Biochemist: How does a small helical binder grip a site that mixes exposed nonpolar side chains with charges of both signs? It has to cover the former without stranding the latter away from water.

Structural biologist: That is the problem posed by this stress-response A/B barrel domain-containing protein from Candidatus Giovannonibacteria. The structures and outcomes we discuss come from a computational model, so they are plausible predictions that no measurement has checked.

Biochemist: The target sequence is: MQQDVQEGALWHAVLISFRKDASPAVRHEIYSRYQTIAKECGGRAAGILLWKVEENFDLRKGDHLLEIAVFESKEALEAFRAHPKHKELTDILREVADWRLGDIPCDASDFEGDEFKRTGPRHCSLGHIKGRVDIIDPDGEVPMYEIEEQGGYSWGCPHPLHTH

The starting 67-residue minibinder is: NIEEEMKEILKELYEGGVYNYEHKMYKASKALLERVPPEEREKYQKIFDKLFFEFEEKLIEKQKEEQ

Folding the sequences together gives this model.
């Protein structure tokens, strides 16, 4: 990341708020399309240096998804927005959601500096969050399904339905 | 009955942490719907969608109260 970030790079953040007519199935389809859209639009070679879209943990303001991205330049962002695959996705999204975005300068120092790294033993890691798998089902009677571990802990669904 | 199973799943999500609740609910709905005849799936899909939106409203209210 640091070695690819040059002057003119930018952070791009999008909060997506689904309207009441967005069914769970439609929300899932949109979430799924967002997982692959950056690669479909050329990925790193097209100047898309970081791409992450996840469900928003804080629902108090009505936002359901958060997109965080780094583009190598404004031109890379504009090319991404003009890409046919991106236009197809935003046409679908526009029917069921509203969104707002922010763009701020990104530079190599955003990804360095020990002041943002954890140092030494700490109790504030995600491993101490209540509901960790081994806490939920210590006897192992409900099969645990692994969810992608991008924030520390994976949560499987412990419900008997998922053990069928 | 699968409606009661969905309510129990939602209760567990509400109490056990809500990370990726939309994804988890989508998977649960699909799994339960495969257990009913195809001609009844639209009926139960509508029931599950209603339960999901009611759950989401409760979740939002809970977060606002913890503020």
């Amino acid at each position: 990341m640091q070695q690819d970030v040059q002057e003119g790079a930018l952070w791009h953040a999008v909060l997506i708020s689904f309207r009441k007519d967005a069914s769970p199935a439609v929300r899932h389809e949109i979430y799924s399309r967002y997982q692959t859209i950056a690669k479909e639009c050329g990925g790193r070679a097209a100047g898309i240096l970081l791409w992450k879209v996840e469900e928003n943990f804080d629902l108090r303001k009505g936002d359901h998804l958060l997109e965080i991205a780094v583009f190598e330049s404004k031109e890379a962002l504009e090319a991404f927005r003009a890409h046919p695959k991106h236009k197809e996705l935003t046409d679908i999204l526009r029917e069921v959601a509203d969104w707002r975005l922010g763009d701020i300068p990104c530079d190599a120092s955003d990804f360095e500096g020990d002041e943002f790294k954890r140092t030494g033993p700490r109790h504030c890691s995600l491993g101490h969050i209540k509901g960790r798998v081994d806490i939920i089902d210590p006897d192992g009677e409900v099969p645990m399904y692994e969810i992608e571990e991008q924030g520390g802990y994976s949560w499987g669904c412990p419900h008997p339905l998922h053990t069928h | 009955n699968i409606e009661e199973e969905m309510k129990e799943i939602l209760k567990e999500l509400y109490e056990g942490g809500v990370y990726n609740y939309e994804h988890k609910m989508y998977k649960a709905s699909k799994a339960l719907l495969e257990r009913v005849p195809p001609e009844e799936r639209e009926k139960y899909q509508k029931i599950f969608d209603k339960l999901f939106f009611e759950f989401e409203e409760k979740l939002i209210e809970k977060q606002k109260e913890e503020q």

How do they meet?

Structural biologist: The binder's second and third helices, with nearby loops, face a target helix carrying P24, R27 and H28, a strand carrying E55, and a loop carrying F57, L59 and R60. Each round mutates the parent, the best binder so far.

Biochemist: Tighter or looser binding after D49A?

Structural biologist: Looser, by prediction, so the parent stays. D49, in the binder's third helix, rests against target P24. With alanine, the model cannot place the binder reliably, so there are no new contacts to explain the loss.

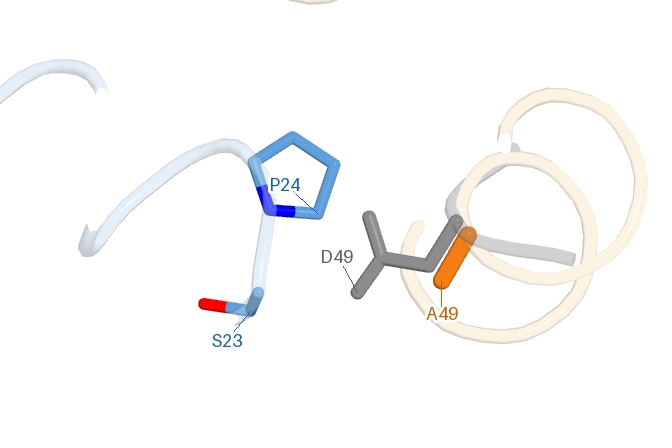
D49A, overlaid on the parent's pose near target S23 and P24, with the old side chain gray, the new one orange and target residues blue. In every panel, a dashed line is a polar contact in that particular model; the text goes by what most predictions agree on, which may be fewer bonds.

Biochemist: Does the K64E variant bind the target more tightly than the parent?

Structural biologist: No, predicted binding is essentially unchanged, and K64 stays. Either side chain lies along target R60 from the third helix, and reversing the charge yields no salt bridge. The pose shifts, and binder Y26 leaves target A25.

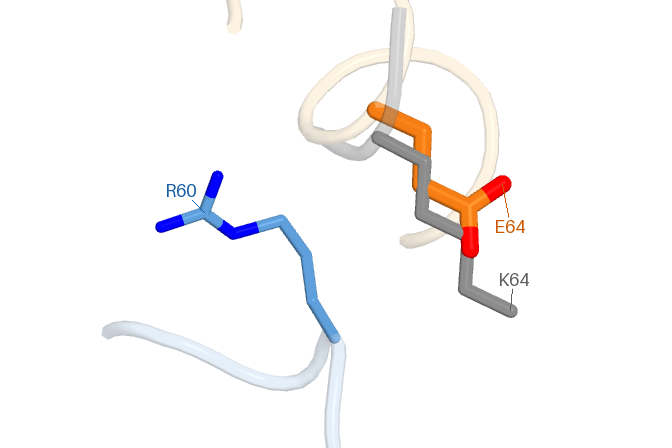
K64E beside target R60, with the old binder overlaid on the new pose.

Biochemist: Does binding rise after M25F?

Structural biologist: Yes, it rises in the model, and this becomes the parent. The methionine, in the second helix, has no stable contact with the target, whereas phenylalanine reaches target P24. Aromatic faces suit proline rings, which may explain the gain. It comes despite a shift in pose that costs binder E22 its salt bridge to target R27 and its packing against target E55, and binder Y26 its contact with target A25.

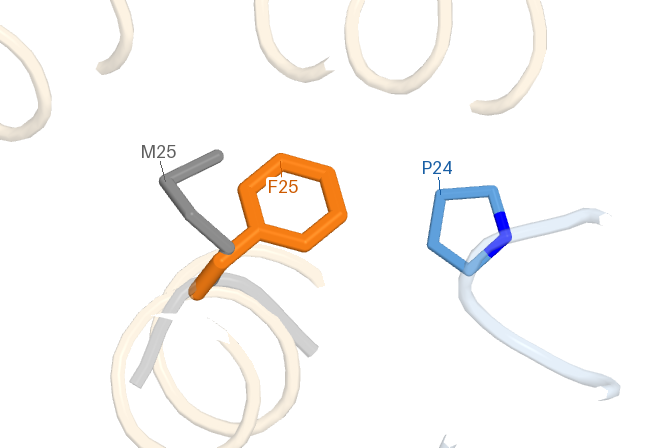
M25F beside target P24.

Biochemist: What do V18A, F53Y and K64Q together do to the interaction?

Structural biologist: They are predicted to loosen it, and none is kept. In the binder's loop, A18 touches target L59 as well as the F57 that valine touches. In the third helix, Y53 keeps target P24 and adds hydrogen bonds to the backbone of target A22 and S23, while Q64 stays against target R60 and bonds to its backbone. These contacts don't explain the decline, though a new hydrogen bond generally has to repay the loss of one to water.

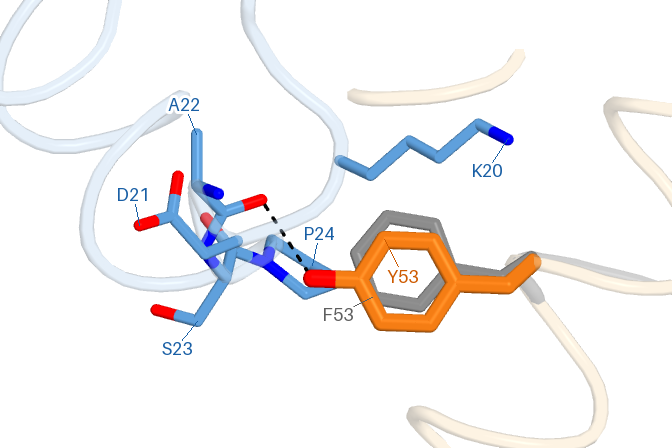
F53Y near target A22, S23 and P24, with the old binder overlaid on the new pose.

Biochemist: Can you tell me whether combining E22D, D49S and F52K improves or worsens binding?

Structural biologist: It worsens predicted binding greatly, and the parent stands. In the parent, E22 touches target H28 and makes a backbone hydrogen bond with target E55, while D49 and F52 cover target P24. The variant has no trustworthy pose. Trading an aromatic ring for a charged lysine beside proline is a plausible cost, but the three mutations can't be separated.

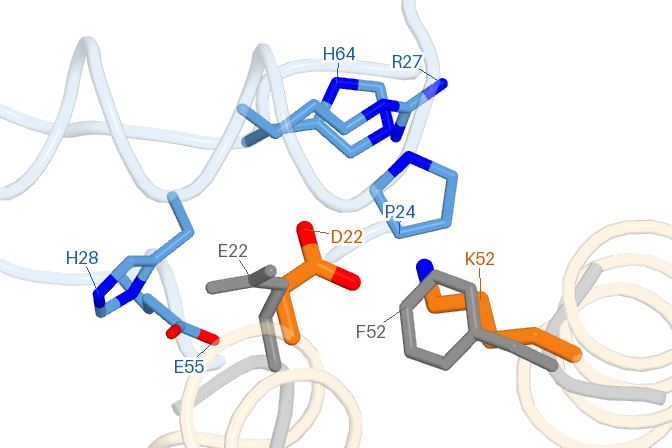
E22D and F52K near target P24, R27, H28 and E55.

Biochemist: Tighter or looser after I60V?

Structural biologist: Tighter, the model says, and V60 is carried forward. Both side chains meet target L59 from the third helix. The smaller one may fit more comfortably there, but the unchanged contact doesn't establish why.

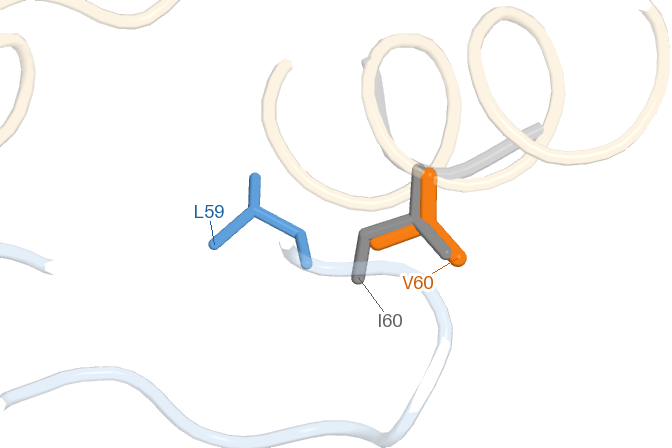
I60V beside target L59.

Biochemist: With V18I and E22D, does the binder hold the target more tightly than the parent does?

Structural biologist: No, computed binding is weaker, and both are dropped. I18 touches target F57, as valine does. In a shifted pose, D22 keeps the backbone bond with target E55, lies against that residue, and turns a simple contact with target R27 into a salt bridge. It sounds favorable, so the contacts leave the loss unexplained.

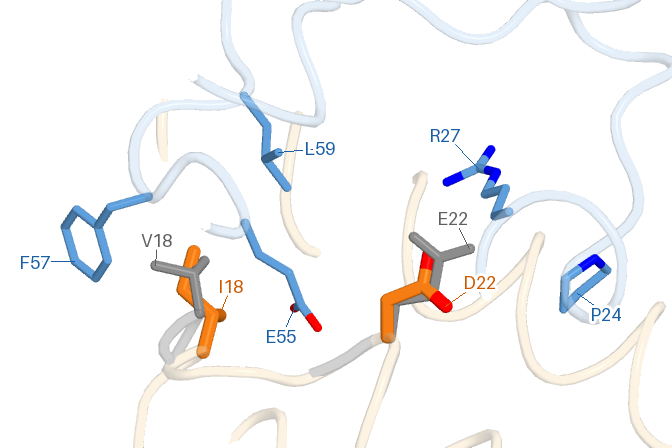
E22D and V18I near target R27, E55 and F57, with the old binder overlaid on the new pose.

Biochemist: Does binding rise with N20H and E22S?

Structural biologist: No, it is predicted to fall, so the parent remains. Binder N20, in the loop, only grazes target E54 and E55, whereas histidine hydrogen-bonds to E54. S22 removes a negative charge near target E55 and adds a hydrogen bond to it, but gives up the contact with target R27, and the pose moves. Lost packing may outweigh the polar gains, though either mutation could be responsible.

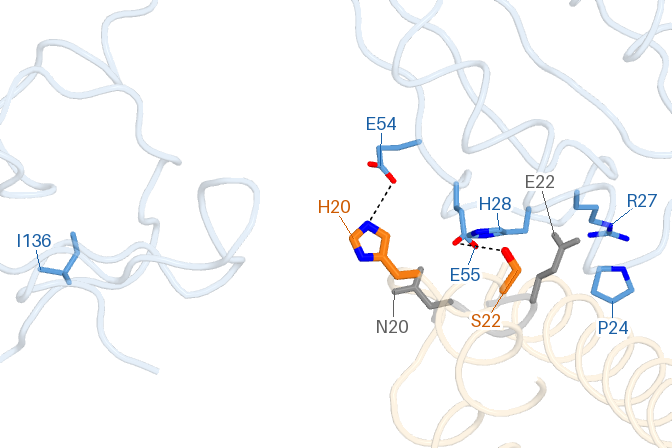
E22S and N20H near target R27, E54 and E55.

Biochemist: What does Q63D do to the interaction?

Structural biologist: It loosens it in the prediction, so Q63 stays. From the third helix, glutamine hydrogen-bonds to the backbone of target F57 and L59 and lies against target L59 and R60. Aspartate retains only the bond to L59 and brings its charge close to target D58. Shorter reach and repulsion probably both hurt. Elsewhere, binder E22 gains packing with target E55, and binder F53 loses target S23.

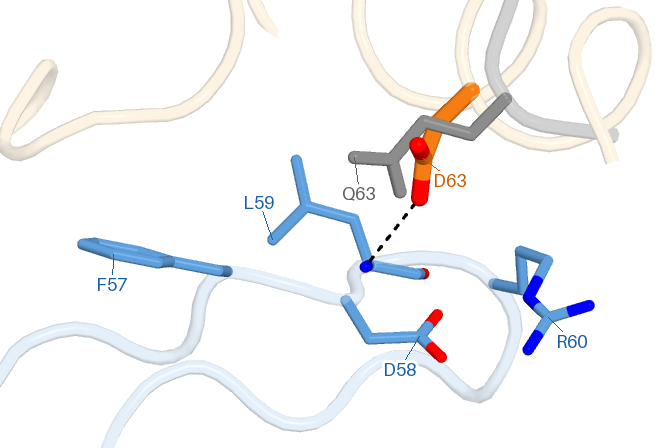
Q63D beside target F57, D58, L59 and R60.

Biochemist: Do Y19E and H23T together improve or worsen binding?

Structural biologist: They improve modelled binding, and both enter the parent. Loop residue E19 lies against target F57, as the tyrosine does. At the start of the second helix, T23 preserves histidine's backbone bond with target E55, adds another hydrogen bond to it, and touches target H28. Threonine's hydroxyl and methyl suit such a mixed surface, but the credit belongs to the pair.

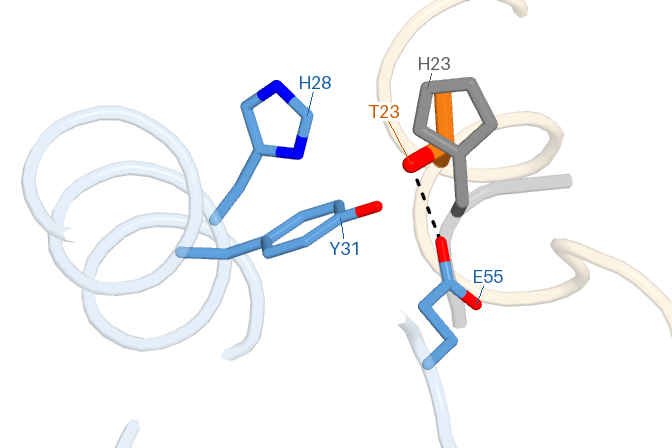
H23T near target H28, Y31 and E55.

Biochemist: Tighter or looser after E19N with E56G?

Structural biologist: The prediction is looser, and neither is kept. N19 still meets target F57. Binder E56 forms a salt bridge with target R27, while glycine makes no lasting contact and tends to destabilize a helix. That is the likelier cause, although it isn't isolated here. Binder Y26 regains target A25 and binder E22 is no longer close to the charge of target E55, apparently without compensating.

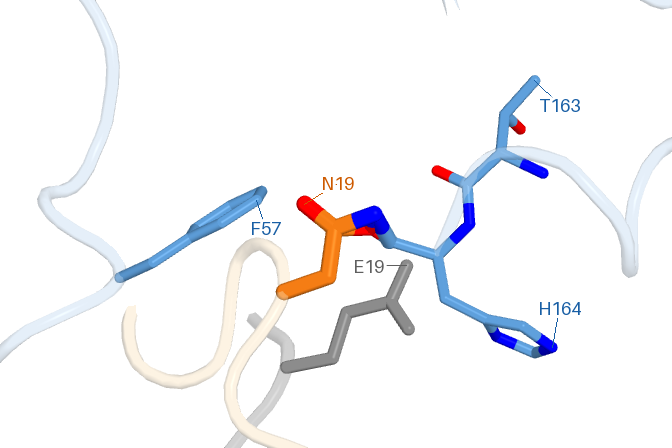
E19N near target F57, T163 and H164.

Biochemist: Does V18I by itself bind more tightly than the parent?

Structural biologist: No, binding is expected to be about the same, so V18 stays. Both residues touch target F57 and L59, and the extra carbon finds no new partner. This casts some suspicion on E22D in their earlier pairing, although the parent has since changed.

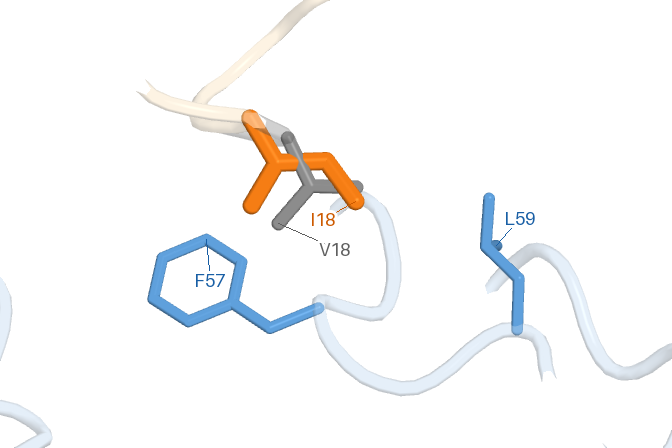
V18I near target F57 and L59, with the old binder overlaid on the new pose.

Biochemist: Does binding rise after E56D?

Structural biologist: No, it falls steeply in the model, and E56 is retained. Aspartate has the same charge but is one carbon shorter. It loses the salt bridge to target R27 and merely brushes target H64. Binder T23 also loses target H28, and binder V60 loses target L59. I infer that glutamate's reach helps seat the wider interface, which fits the glycine variant too.

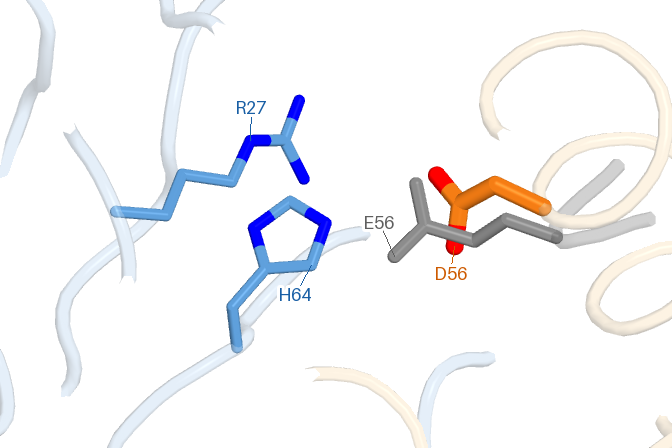
E56D near target R27 and H64.

Biochemist: What happens to the interaction with V18A, N20G and E22I?

Structural biologist: It is predicted to tighten, making this the parent. A18 lets go of target F57 and L59, and G20, like asparagine, hardly meets the target. I22 gives up glutamate's hydrogen bond to target H28 but keeps the backbone bond with target E55 and nestles against target R27, H28 and E55. Binder Q63 loses its packing against target L59. Isoleucine may help by removing repulsion while supplying nonpolar bulk that serine and aspartate lack, but no variant tests it alone.

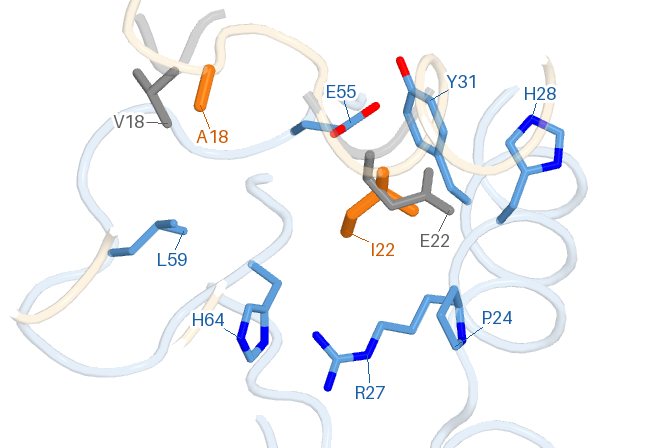
E22I and V18A near target R27, H28, E55 and L59.

Biochemist: Is binding improved or worsened by F25V, F52L and V60I?

Structural biologist: Much worsened, according to the model, so all are discarded. V25 and L52 still touch target P24, and I60 still touches target L59. However, binder D49 and F53 both lose P24, while F53 picks up target K20 and binder E56 hydrogen-bonds to target H64. Replacing the aromatic rings may unsettle the cluster around the proline, though reversing the favorable I60V could also contribute.

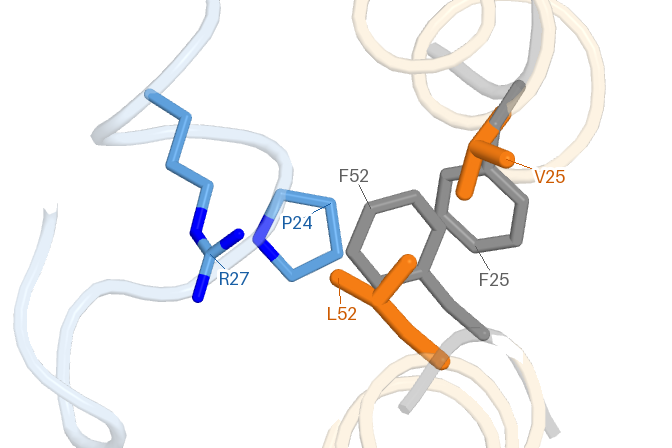
F52L and F25V near target P24 and R27.

Biochemist: Tighter or looser with F53L?

Structural biologist: Neither, really, in the prediction, and F53 stays. Leucine leaves target P24 and only skims target K20 and R27. Meanwhile binder F52 gains target R27, and binder E57 forms a salt bridge with target K20, which may offset the loss.

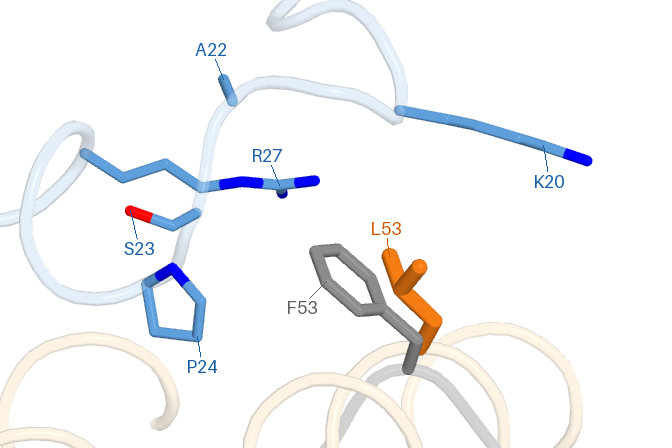
F53L near target K20, P24 and R27.

Biochemist: On the current parent, does K64E bind more tightly?

Structural biologist: No, computed binding is again level, and the lysine remains. Both residues lie against target R60, suggesting that the contact depends little on charge.

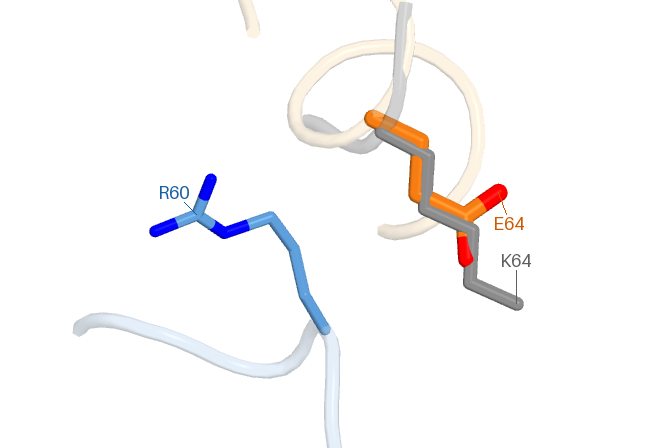
K64E beside target R60.

Biochemist: Does binding rise after I9V?

Structural biologist: No, it stays flat in the model, and I9 is kept. This position is in the first helix, where neither side chain has a steady hold on the target.

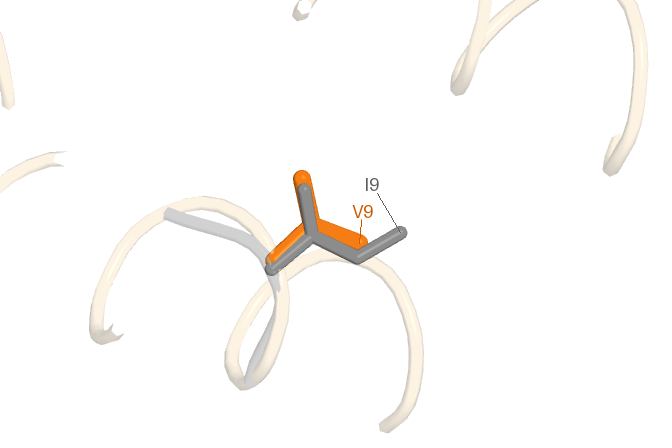
I9V, with the old binder overlaid on the new pose and no target residue close enough to draw.

Biochemist: Which design is best overall?

Structural biologist: The one carrying V18A, Y19E, N20G, E22I, H23T, M25F and I60V. Its predicted binding is far better than that of the starting design, and its interface is modelled with confidence.

Its sequence is: NIEEEMKEILKELYEGGAEGYITKFYKASKALLERVPPEEREKYQKIFDKLFFEFEEKLVEKQKEEQ

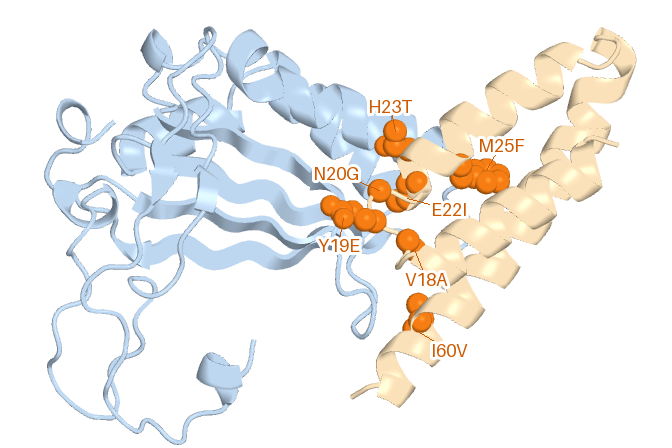
The final complex, with the target pale blue, the binder pale orange and side chains that differ from the start as orange spheres.

Biochemist: So what does this target want from a binder?

Structural biologist: The predictions favor surrounding target P24 with binder F25, F52 and D49, with F53 contributing but replaceable by leucine. They favor a full-length glutamate at binder position 56 to reach target R27. Binder residues 21 to 23 make backbone hydrogen bonds with target E55, and nonpolar I22 and small, hydroxyl-bearing T23 appear to suit that spot, although each arrives with other mutations. Binder Y21, L59 and the compact V60 cover target L59, while the neutral amide of binder Q63 bonds to that loop's backbone.

They argue against shortening binder E56, trimming binder D49 to alanine or putting an acid near target D58, and, less certainly, against removing the rings at binder positions 25 and 52. Reversing the charge at binder position 64 brings no predicted benefit, and extra hydrogen bonds or salt bridges alone are no guarantee of one.